The target was a type II toxin-antitoxin system VapC family toxin from Anaerolineae.

Target sequence: MPGRYVLDTNILTGLLRSEPGLISRVDQAAADQAEFLLCPVVFYEIMRGLLHRDAKKQMQLFLDYTRGFTSDDFNQADWQQAAHLWADLRRQGRQISDADLLIGVYALQRQAVIITDNQKDFESLGLNTENWRR

Starting minibinder sequence: DDNYSQEDYSDEELEEIIEFLIAHIRELAQKYENSKENPELYAFAIGIHFQMLILIVDEYLRQRREKEQ

In silico complex, binder last:
Amino acid sequence: MPGRYVLDTNILTGLLRSEPGLISRVDQAAADQAEFLLCPVVFYEIMRGLLHRDAKKQMQLFLDYTRGFTSDDFNQADWQQAAHLWADLRRQGRQISDADLLIGVYALQRQAVIITDNQKDFESLGLNTENWRR
Amino acid sequence: DDNYSQEDYSDEELEEIIEFLIAHIRELAQKYENSKENPELYAFAIGIHFQMLILIVDEYLRQRREKEQ
């Protein structure tokens, strides 16, 4: 049963830095025919950093590596769910960054597992998470 | 997070990554040769790992030049 995964920004950055553990896990998942989703927020965060550094070779690696990812845009239901969850968390006295909230909602609405080194940020959203650095 | 480069790795870490990438490319090449169902998957992965290897070697050589000054 192939998985469906969203890599958060920190994990995708580690992959672009050639972390062997991340490379091994991504290669295994791809061999198992997993679907990788490229969340628009993750794309934006990596793109702005690469442009700021003028990192041409890392940019080419990023674009080549993610060419096969599914890159759907946020739709209205995604934005509504994000607003709803933000309000619910605030009523509970909890906070989450807008980036993490949107990445989490993107994965939740698409039934994907979030790959992250910070599972606590996503636990309150009811998501399945995995840490591929362990 | 602007840390997309390999500048923070030590010489030892860069050497380990280089060895890992070479070994992993060799493994992928064997899978490519043996695969009847997904040869394009392995060819793609090999290409990506060569791009990674070039970046890591470039950083390794850059760090060695700076230490010689």
């Amino acid at each position: 049963m192939p998985g469906r995964y969203v890599l958060d920004t920190n994990i995708l950055t580690g992959l672009l830095r050639s972390e062997p553990g991340l490379i091994s896990r991504v290669d295994q998942a791809a061999a198992d025919q997993a679907e990788f989703l490229l969340c628009p927020v993750v794309f934006y965060e990596i793109m702005r950093g690469l442009l700021h550094r003028d990192a041409k070779k890392q940019m080419q690696l990023f674009l080549d590596y993610t060419r096969g990812f599914t890159s759907d845009d946020f739709n209205q239901a995604d934005w509504q769910q994000a607003a709803h969850l933000w309000a619910d968390l605030r009523r509970q006295g909890r906070q989450i960054s807008d980036a993490d909230l949107l990445i989490g909602v993107y994965a939740l609405q698409r039934q994907a597992v979030i790959i992250t080194d910070n599972q606590k940020d996503f636990e309150s959203l009811g998501l399945n998470t995995e840490n591929w650095r362990r | 997070d602007d840390n997309y480069s390999q500048e923070d790795y030590s010489d030892e870490e860069l050497e380990e990554i280089i060895e890992f990438l070479i070994a992993h490319i060799r493994e992928l090449a064997q899978k490519y040769e043996n695969s009847k169902e997904n040869p394009e998957l392995y060819a793609f992965a090999i290409g990506i790992h060569f791009q990674m290897l070039i970046l890591i070697v470039d950083e390794y050589l850059r760090q060695r030049r700076e230490k010689e000054q």

All structures and binding effects described here were computed, not measured.

## Variant 1

Phe20Trp, in the binder's second helix, was predicted to be harmless. Both aromatic side chains rested against target Pro20 and Ile23, so the larger ring apparently fitted without adding anything useful. The starting design remained the parent sequence.

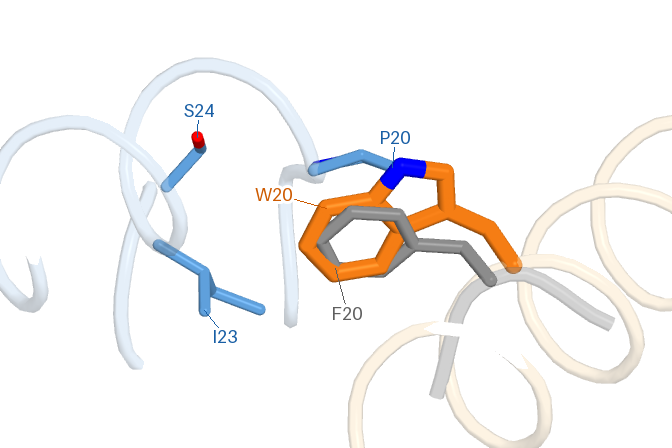
Phe20Trp, with the old side chain in gray, the new one in orange, and target Pro20, Ile23 and Ser24 in blue. Dashes in these pictures mark polar contacts in a single prediction; the description keeps to bonds found in a majority of the models.

## Variant 2

Ile17Ser, also in helix 2, was predicted to destabilize the complex severely. Isoleucine had packed against target Pro20, whereas serine only grazed Pro20 and Ser18. Binder Tyr4 and Gln6 also lost hydrogen bonds to the target backbone. A small polar side chain was probably a poor cover for the nonpolar proline ring.

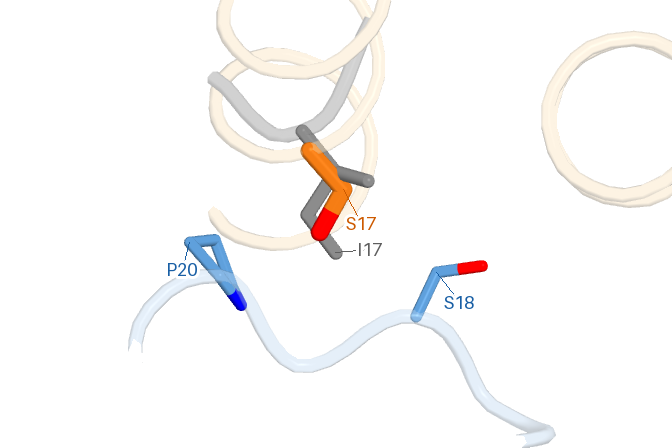
Ile17Ser beside target Ser18 and Pro20.

## Variant 3

Phe44Lys, in helix 3, left predicted binding essentially unchanged and was not kept. Phenylalanine had only brushed target Asp64 and Tyr65, and lysine made similarly faint contact with these and with Arg67 and Gly68, suggesting a peripheral position.

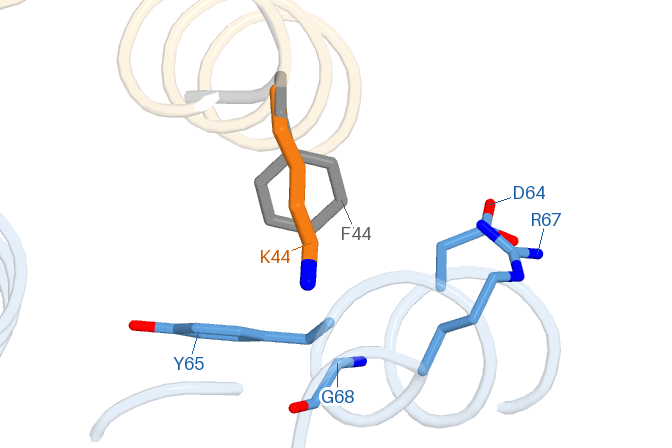
Phe44Lys near target Asp64, Tyr65, Arg67 and Gly68.

## Variant 4

Asp1Ser/Asp2Glu/Phe20Tyr/Phe44Ile was disfavored by the calculation. Binder Glu2 reached target Thr9 and Thr13, and Tyr20 stayed against target Pro20 and Ile23. Neither Ser1 nor Ile44 engaged the target, and binder His49 lost its packing with target Ile23. This variant alone could not identify the cause.

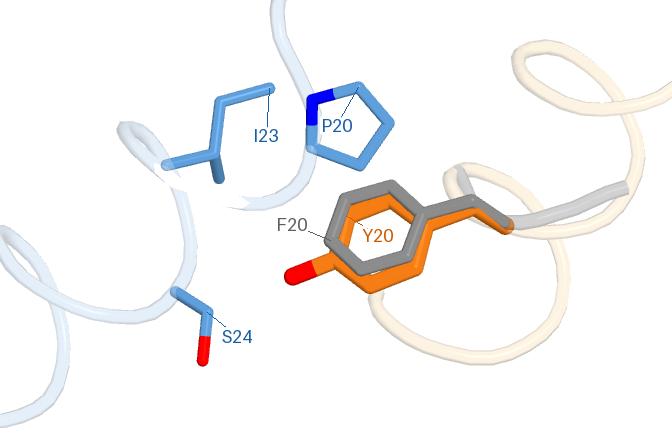
Phe20Tyr with target Pro20, Ile23 and Ser24.

## Variant 5

Phe20Tyr by itself was predicted to diminish binding. The ring still met target Pro20 and Ile23 and even added a hydrogen bond to the Pro20 backbone, so the contacts did not explain the loss. Since tryptophan was tolerated, the cost of stripping water from the hydroxyl seemed a likelier cause than size.

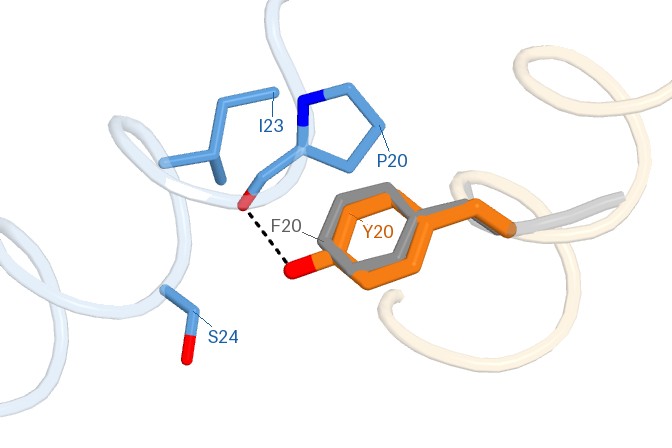
Phe20Tyr beside target Pro20, Ile23 and Ser24.

## Variant 6

Phe20Leu/Leu41Glu/Tyr42Phe/Ile48Leu was predicted to be harmful. Leu20 kept target Pro20 but lost Ile23. In helix 3, Glu41 gave up target Ala30, Phe42 lost a faint contact with target Ala31, and Leu48 no longer reached target Leu61. Thinner nonpolar packing across several sites plausibly accounted for the result.

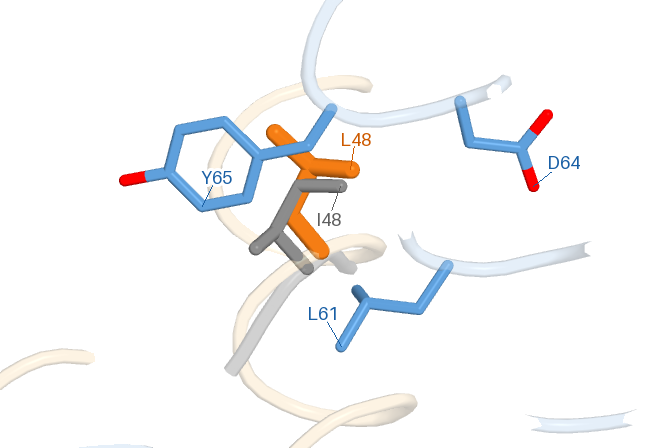
Ile48Leu with target Leu61, Asp64 and Tyr65.

## Variant 7

Asp1Tyr/Asp2Tyr/Phe20Leu/Phe44Leu was strongly disfavored by the calculation. It removed negative charge from the binder's N-terminus and aromatic rings from helices 2 and 3. The binder could not be placed reliably on the target, leaving no contacts to interpret.

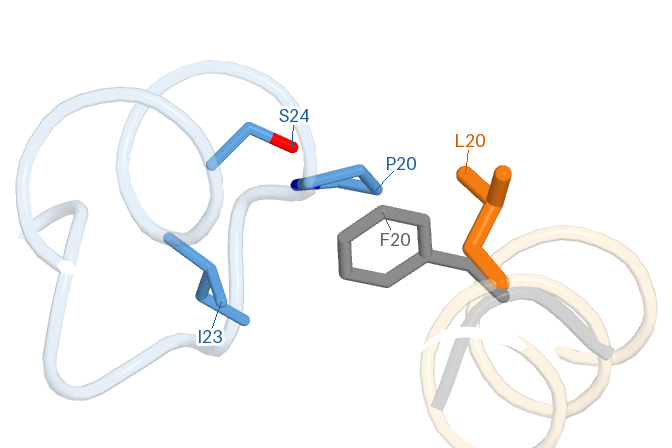
Phe20Leu near target Pro20, Ile23 and Ser24, with the variant overlaid on the parent's pose.

## Variant 8

Tyr9Lys, in the loop after helix 1, was predicted to be neutral and was not retained. Tyrosine had lain against target Arg17 and hydrogen-bonded to its backbone, whereas lysine brought a like charge close to it. Hydrogen bonds from binder Tyr4, Ser5 and Gln6 also disappeared. The contacts did not explain this tolerance.

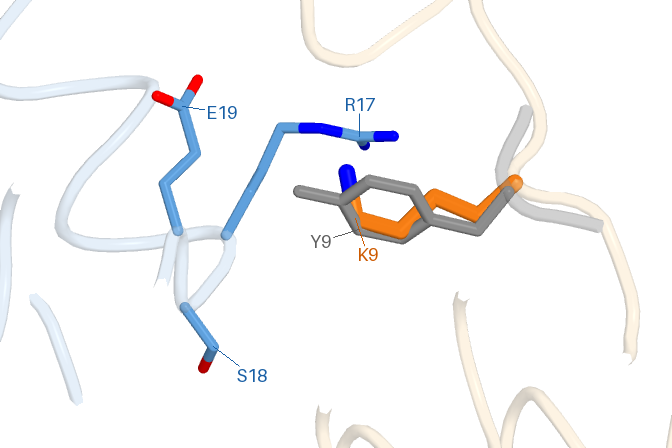
Tyr9Lys beside target Arg17, Ser18 and Glu19.

## Variant 9

Leu41Phe was predicted to boost binding. Leucine had packed only against target Ala30, while phenylalanine spanned Asp27, Ala30 and Ala31. Alanines leave a shallow surface on a helix, which the broad ring probably covered better. Although binder His49 lost its packing with target Ile23, this variant became the parent sequence.

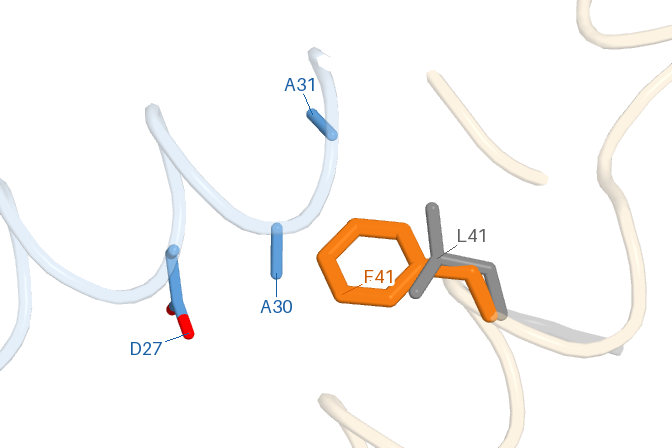
Leu41Phe with target Asp27, Ala30 and Ala31.

## Variant 10

Asp2Arg/Asn3Glu/Phe20Gly/Gln51Lys was predicted to be very harmful. Binder Arg2 and Lys51 formed salt bridges with target Asp100 and Asp64, respectively. However, Gly20 abandoned target Pro20 and Ile23, and binder His24 lost its hydrogen bond to target Asp27. The new ion pairs apparently could not offset such losses, and glycine may also have weakened helix 2.

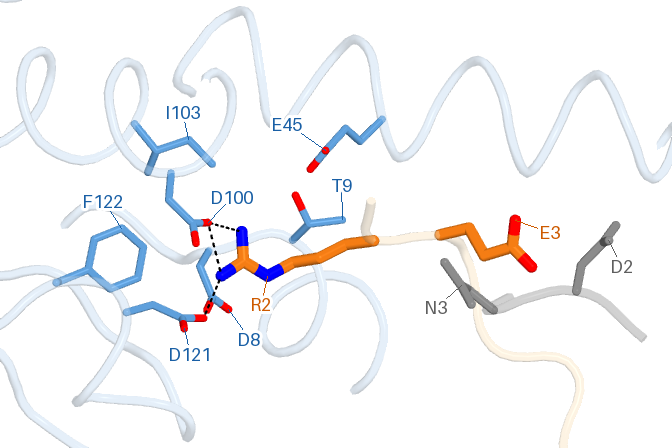
Asp2Arg/Asn3Glu near target Asp8, Thr9, Glu45, Asp100 and Ile103, with the old binder overlaid on the new pose.

## Variant 11

Asn3Thr/Ser5Gly/Phe20Trp/Met52Ala made little difference to predicted binding, and the parent sequence stood. Binder Met52 had contacted target Ile23, Leu61 and Tyr65, of which alanine retained only Leu61. Gly5 preserved a backbone hydrogen bond to target Arg17. Either methionine was dispensable or other changes compensated, such as a salt bridge from binder Glu7 to target Arg53.

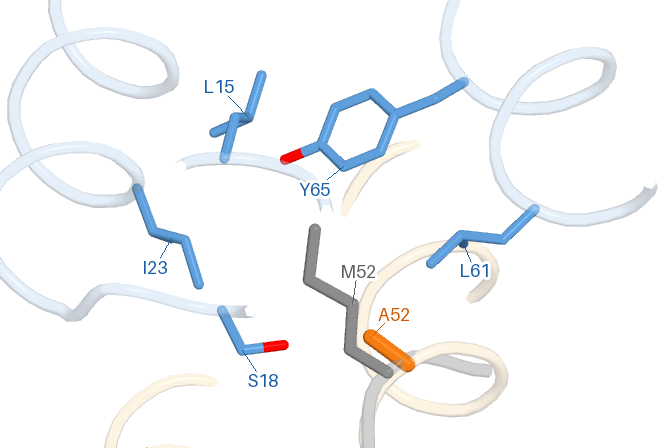
Met52Ala among target Leu15, Ser18, Ile23, Leu61 and Tyr65.

## Variant 12

With Ile17Leu/Phe44Gly/Met52Phe/Asp58Glu, predicted binding was greatly diminished. Leu17 and Glu58 kept their target partners, Pro20 and Lys57, but Gly44 lost target Asp64 and Tyr65. Phe52 exchanged target Ile23 for Leu15, Leu16 and Ser18. Crowding by this ring or a glycine within helix 3 could have been responsible, though neither was isolated.

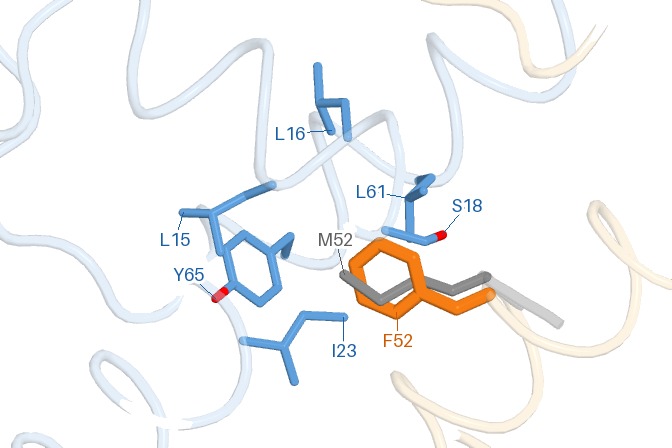
Met52Phe among target Leu15, Leu16, Ser18, Ile23, Leu61 and Tyr65.

## Variant 13

His24Tyr, in helix 2, was predicted to destabilize the complex markedly. Like histidine, tyrosine hydrogen-bonded to target Asp27, and it added packing with Ile23 and Asp27. The contacts offered no explanation, although the longer side chain may have fitted only with strain.

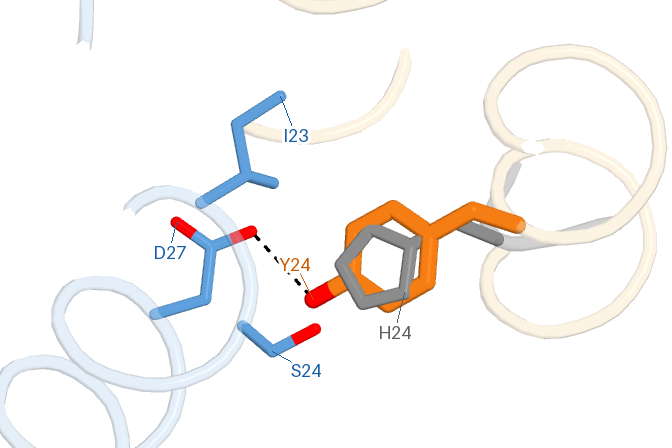
His24Tyr beside target Ile23, Ser24 and Asp27.

## Variant 14

Tyr4Glu/Gln6Phe/Ala45Leu/Met52Ala was favored by the calculation and became the parent sequence. In helix 1, residue 4 moved from target Thr13 and Leu50 to Arg53. Phe6 lay against target Arg17 and Gln58, whereas glutamine had made only faint contacts, and binder Asp2 engaged target Ala55 and Lys57.

In helix 3, Leu45 reached target Asp27 from a previously idle position, while Ala52 gave up most of methionine's packing. Aromatic rings pair well with arginine, so Phe6 may have helped, but the gain could be assigned only to the whole set.

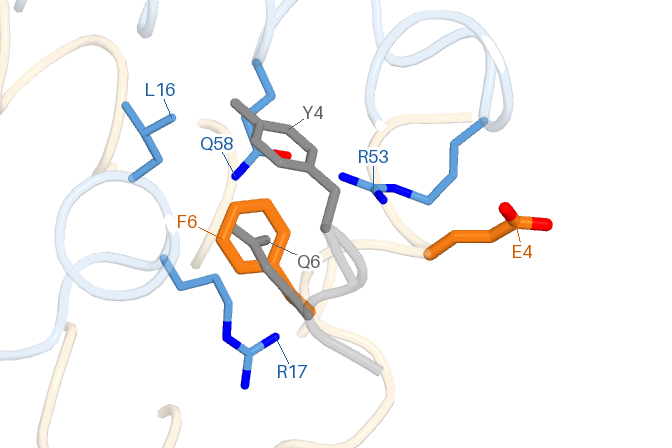
Tyr4Glu/Gln6Phe near target Leu16, Arg17, Arg53 and Gln58, with the old binder overlaid on the new pose.

## Variant 15

Leu21Trp, in helix 2, was predicted to diminish binding sharply. Leucine had scarcely reached target Ser18 and Ile23, whereas tryptophan pressed against both and hydrogen-bonded to the Ser18 backbone. Binder His24 lost its packing with target Ile23, suggesting that the bulky indole disturbed its neighbors.

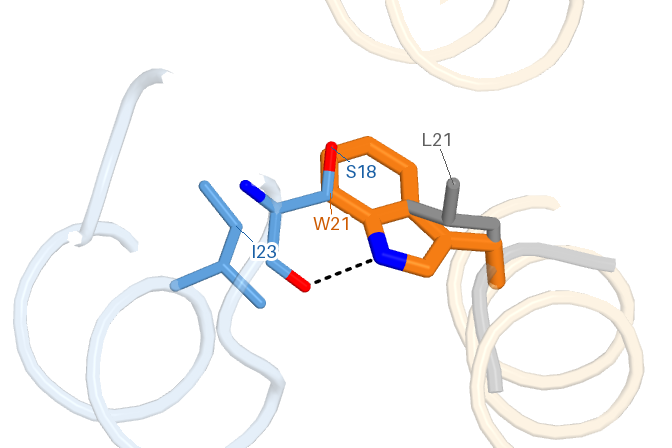
Leu21Trp with target Ser18 and Ile23.

## Variant 16

Phe6His/Phe41Ala/Tyr42Met/Gln51Arg was heavily disfavored by the calculation. His6 lost target Arg17 and Gln58, Ala41 lost target Ala30 and Ala31, and Met42 made no lasting contact. Binder Asp2 also released target Ala55 and Lys57. Arg51 formed a salt bridge with target Asp64, but the losses, including the aromatic packing, probably outweighed it.

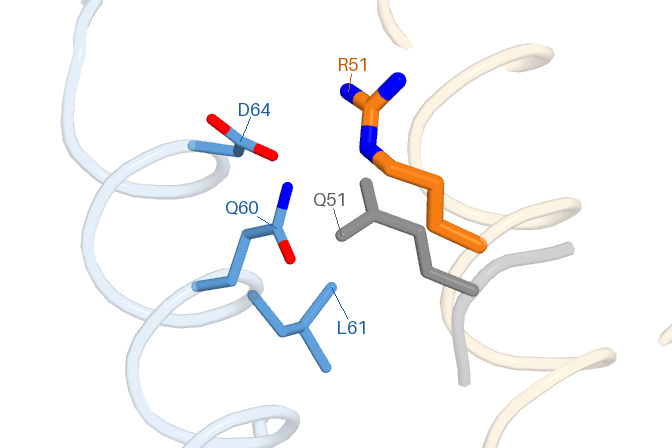
Gln51Arg beside target Gln60, Leu61 and Asp64.

## Variant 17

Glu4Leu/Phe6Met/Asp8Gly/Ile48Val was predicted to be harmless but was not carried forward. Leu4 left target Arg53 for Thr13, Leu16, Gly49, Leu50 and Gln58. Met6 retained target Arg17, and Val48 retained target Asp64 and Tyr65. The new packing may have balanced the loss of binder Asp8's salt bridge to target Arg17 and of contacts made by binder Asp2.

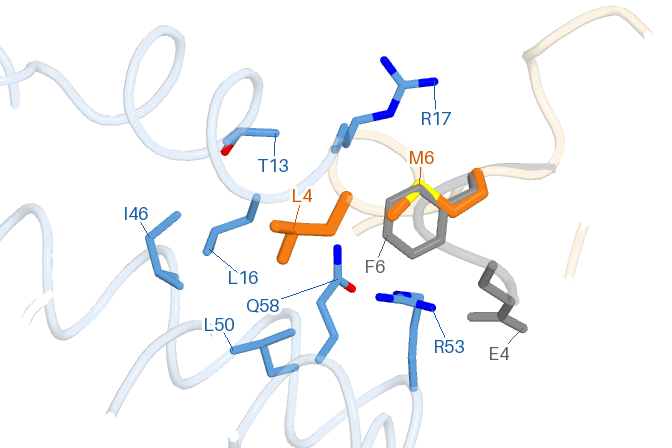
Glu4Leu/Phe6Met near target Thr13, Leu16, Arg17, Leu50, Arg53 and Gln58, with the old binder overlaid on the new pose.

## Variant 18

For Asp1Glu/Phe20Leu/Leu21Met/Ile48Phe, the calculation predicted a much less stable complex. Glu1 lost the backbone hydrogen bonds to target Arg53 and Asp54. Leu20 again missed target Ile23, although Met21 now met it, and Phe48 traded target Asp64 for Leu61. Every variant containing Leu20 had fared poorly, but none tested it alone.

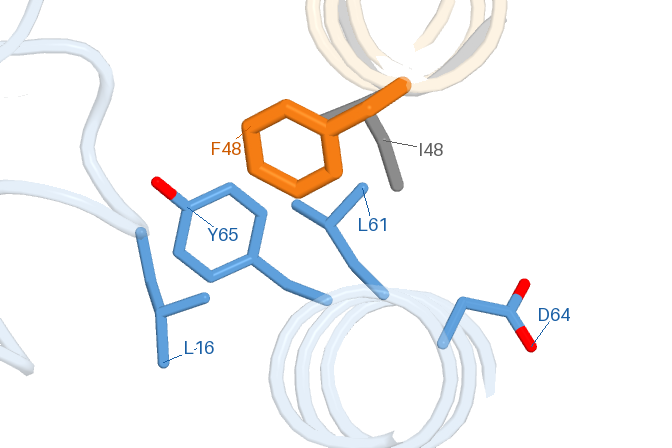
Ile48Phe among target Leu16, Leu61, Asp64 and Tyr65.

## Variant 19

Ile48Lys was predicted to be highly harmful. Isoleucine had packed against target Asp64 and Tyr65, whereas lysine kept only Tyr65 and formed no salt bridge with Asp64. Binder Phe44 and Ile56 also lost packing. The site appeared to prefer a compact nonpolar side chain despite the nearby acid.

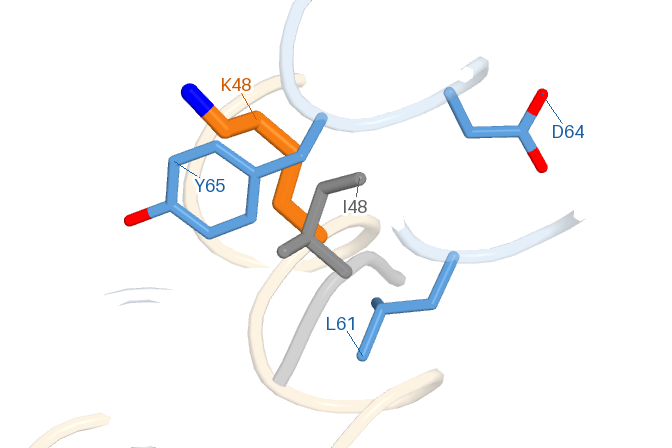
Ile48Lys with target Leu61, Asp64 and Tyr65.

## The resulting design

Variant 14 was the best overall, carrying Tyr4Glu/Gln6Phe/Leu41Phe/Ala45Leu/Met52Ala relative to the start. The calculation strongly favored it over the starting design and modelled its interface with confidence.

Final sequence: DDNESFEDYSDEELEEIIEFLIAHIRELAQKYENSKENPEFYAFLIGIHFQALILIVDEYLRQRREKEQ

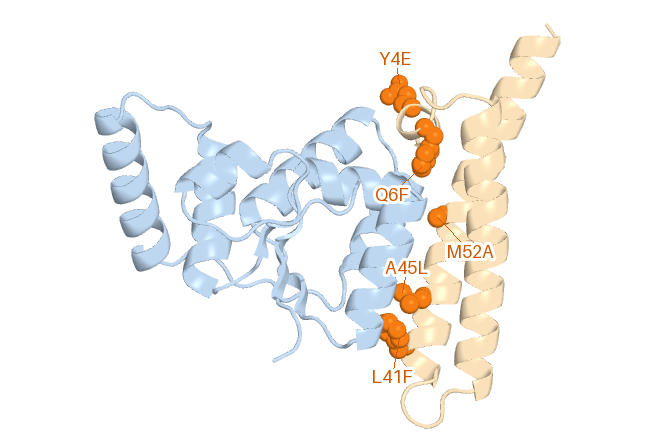
The final complex, with the target in pale blue, the binder in pale orange, and side chains that differ from the start as orange spheres.

## What the target prefers

On binder helix 2, the predictions favored nonpolar Ile17 against target Pro20, phenylalanine or tryptophan at position 20 over target Pro20 and Ile23, and His24 hydrogen-bonded to target Asp27. On helix 3, they favored Phe41 across target Ala30 and Ala31, and a β-branched residue at position 48 against target Asp64 and Tyr65. Binder His49 and Gln51 supplied hydrogen bonds to target Asp27 and Asp64, respectively.

Binder Glu4, Phe6, Leu45 and Ala52 were favored as a group, with helix 1 engaging target Arg17, Arg53 and Gln58, although that helix tolerated other arrangements.

The calculations argued against serine at binder position 17, tyrosine at 20 or 24, tryptophan at 21 and lysine at 48. Combined variants also cautioned against removing the ring at position 20. Overall, the predictions favored well-fitted nonpolar packing over extra bulk or salt bridges gained at its expense.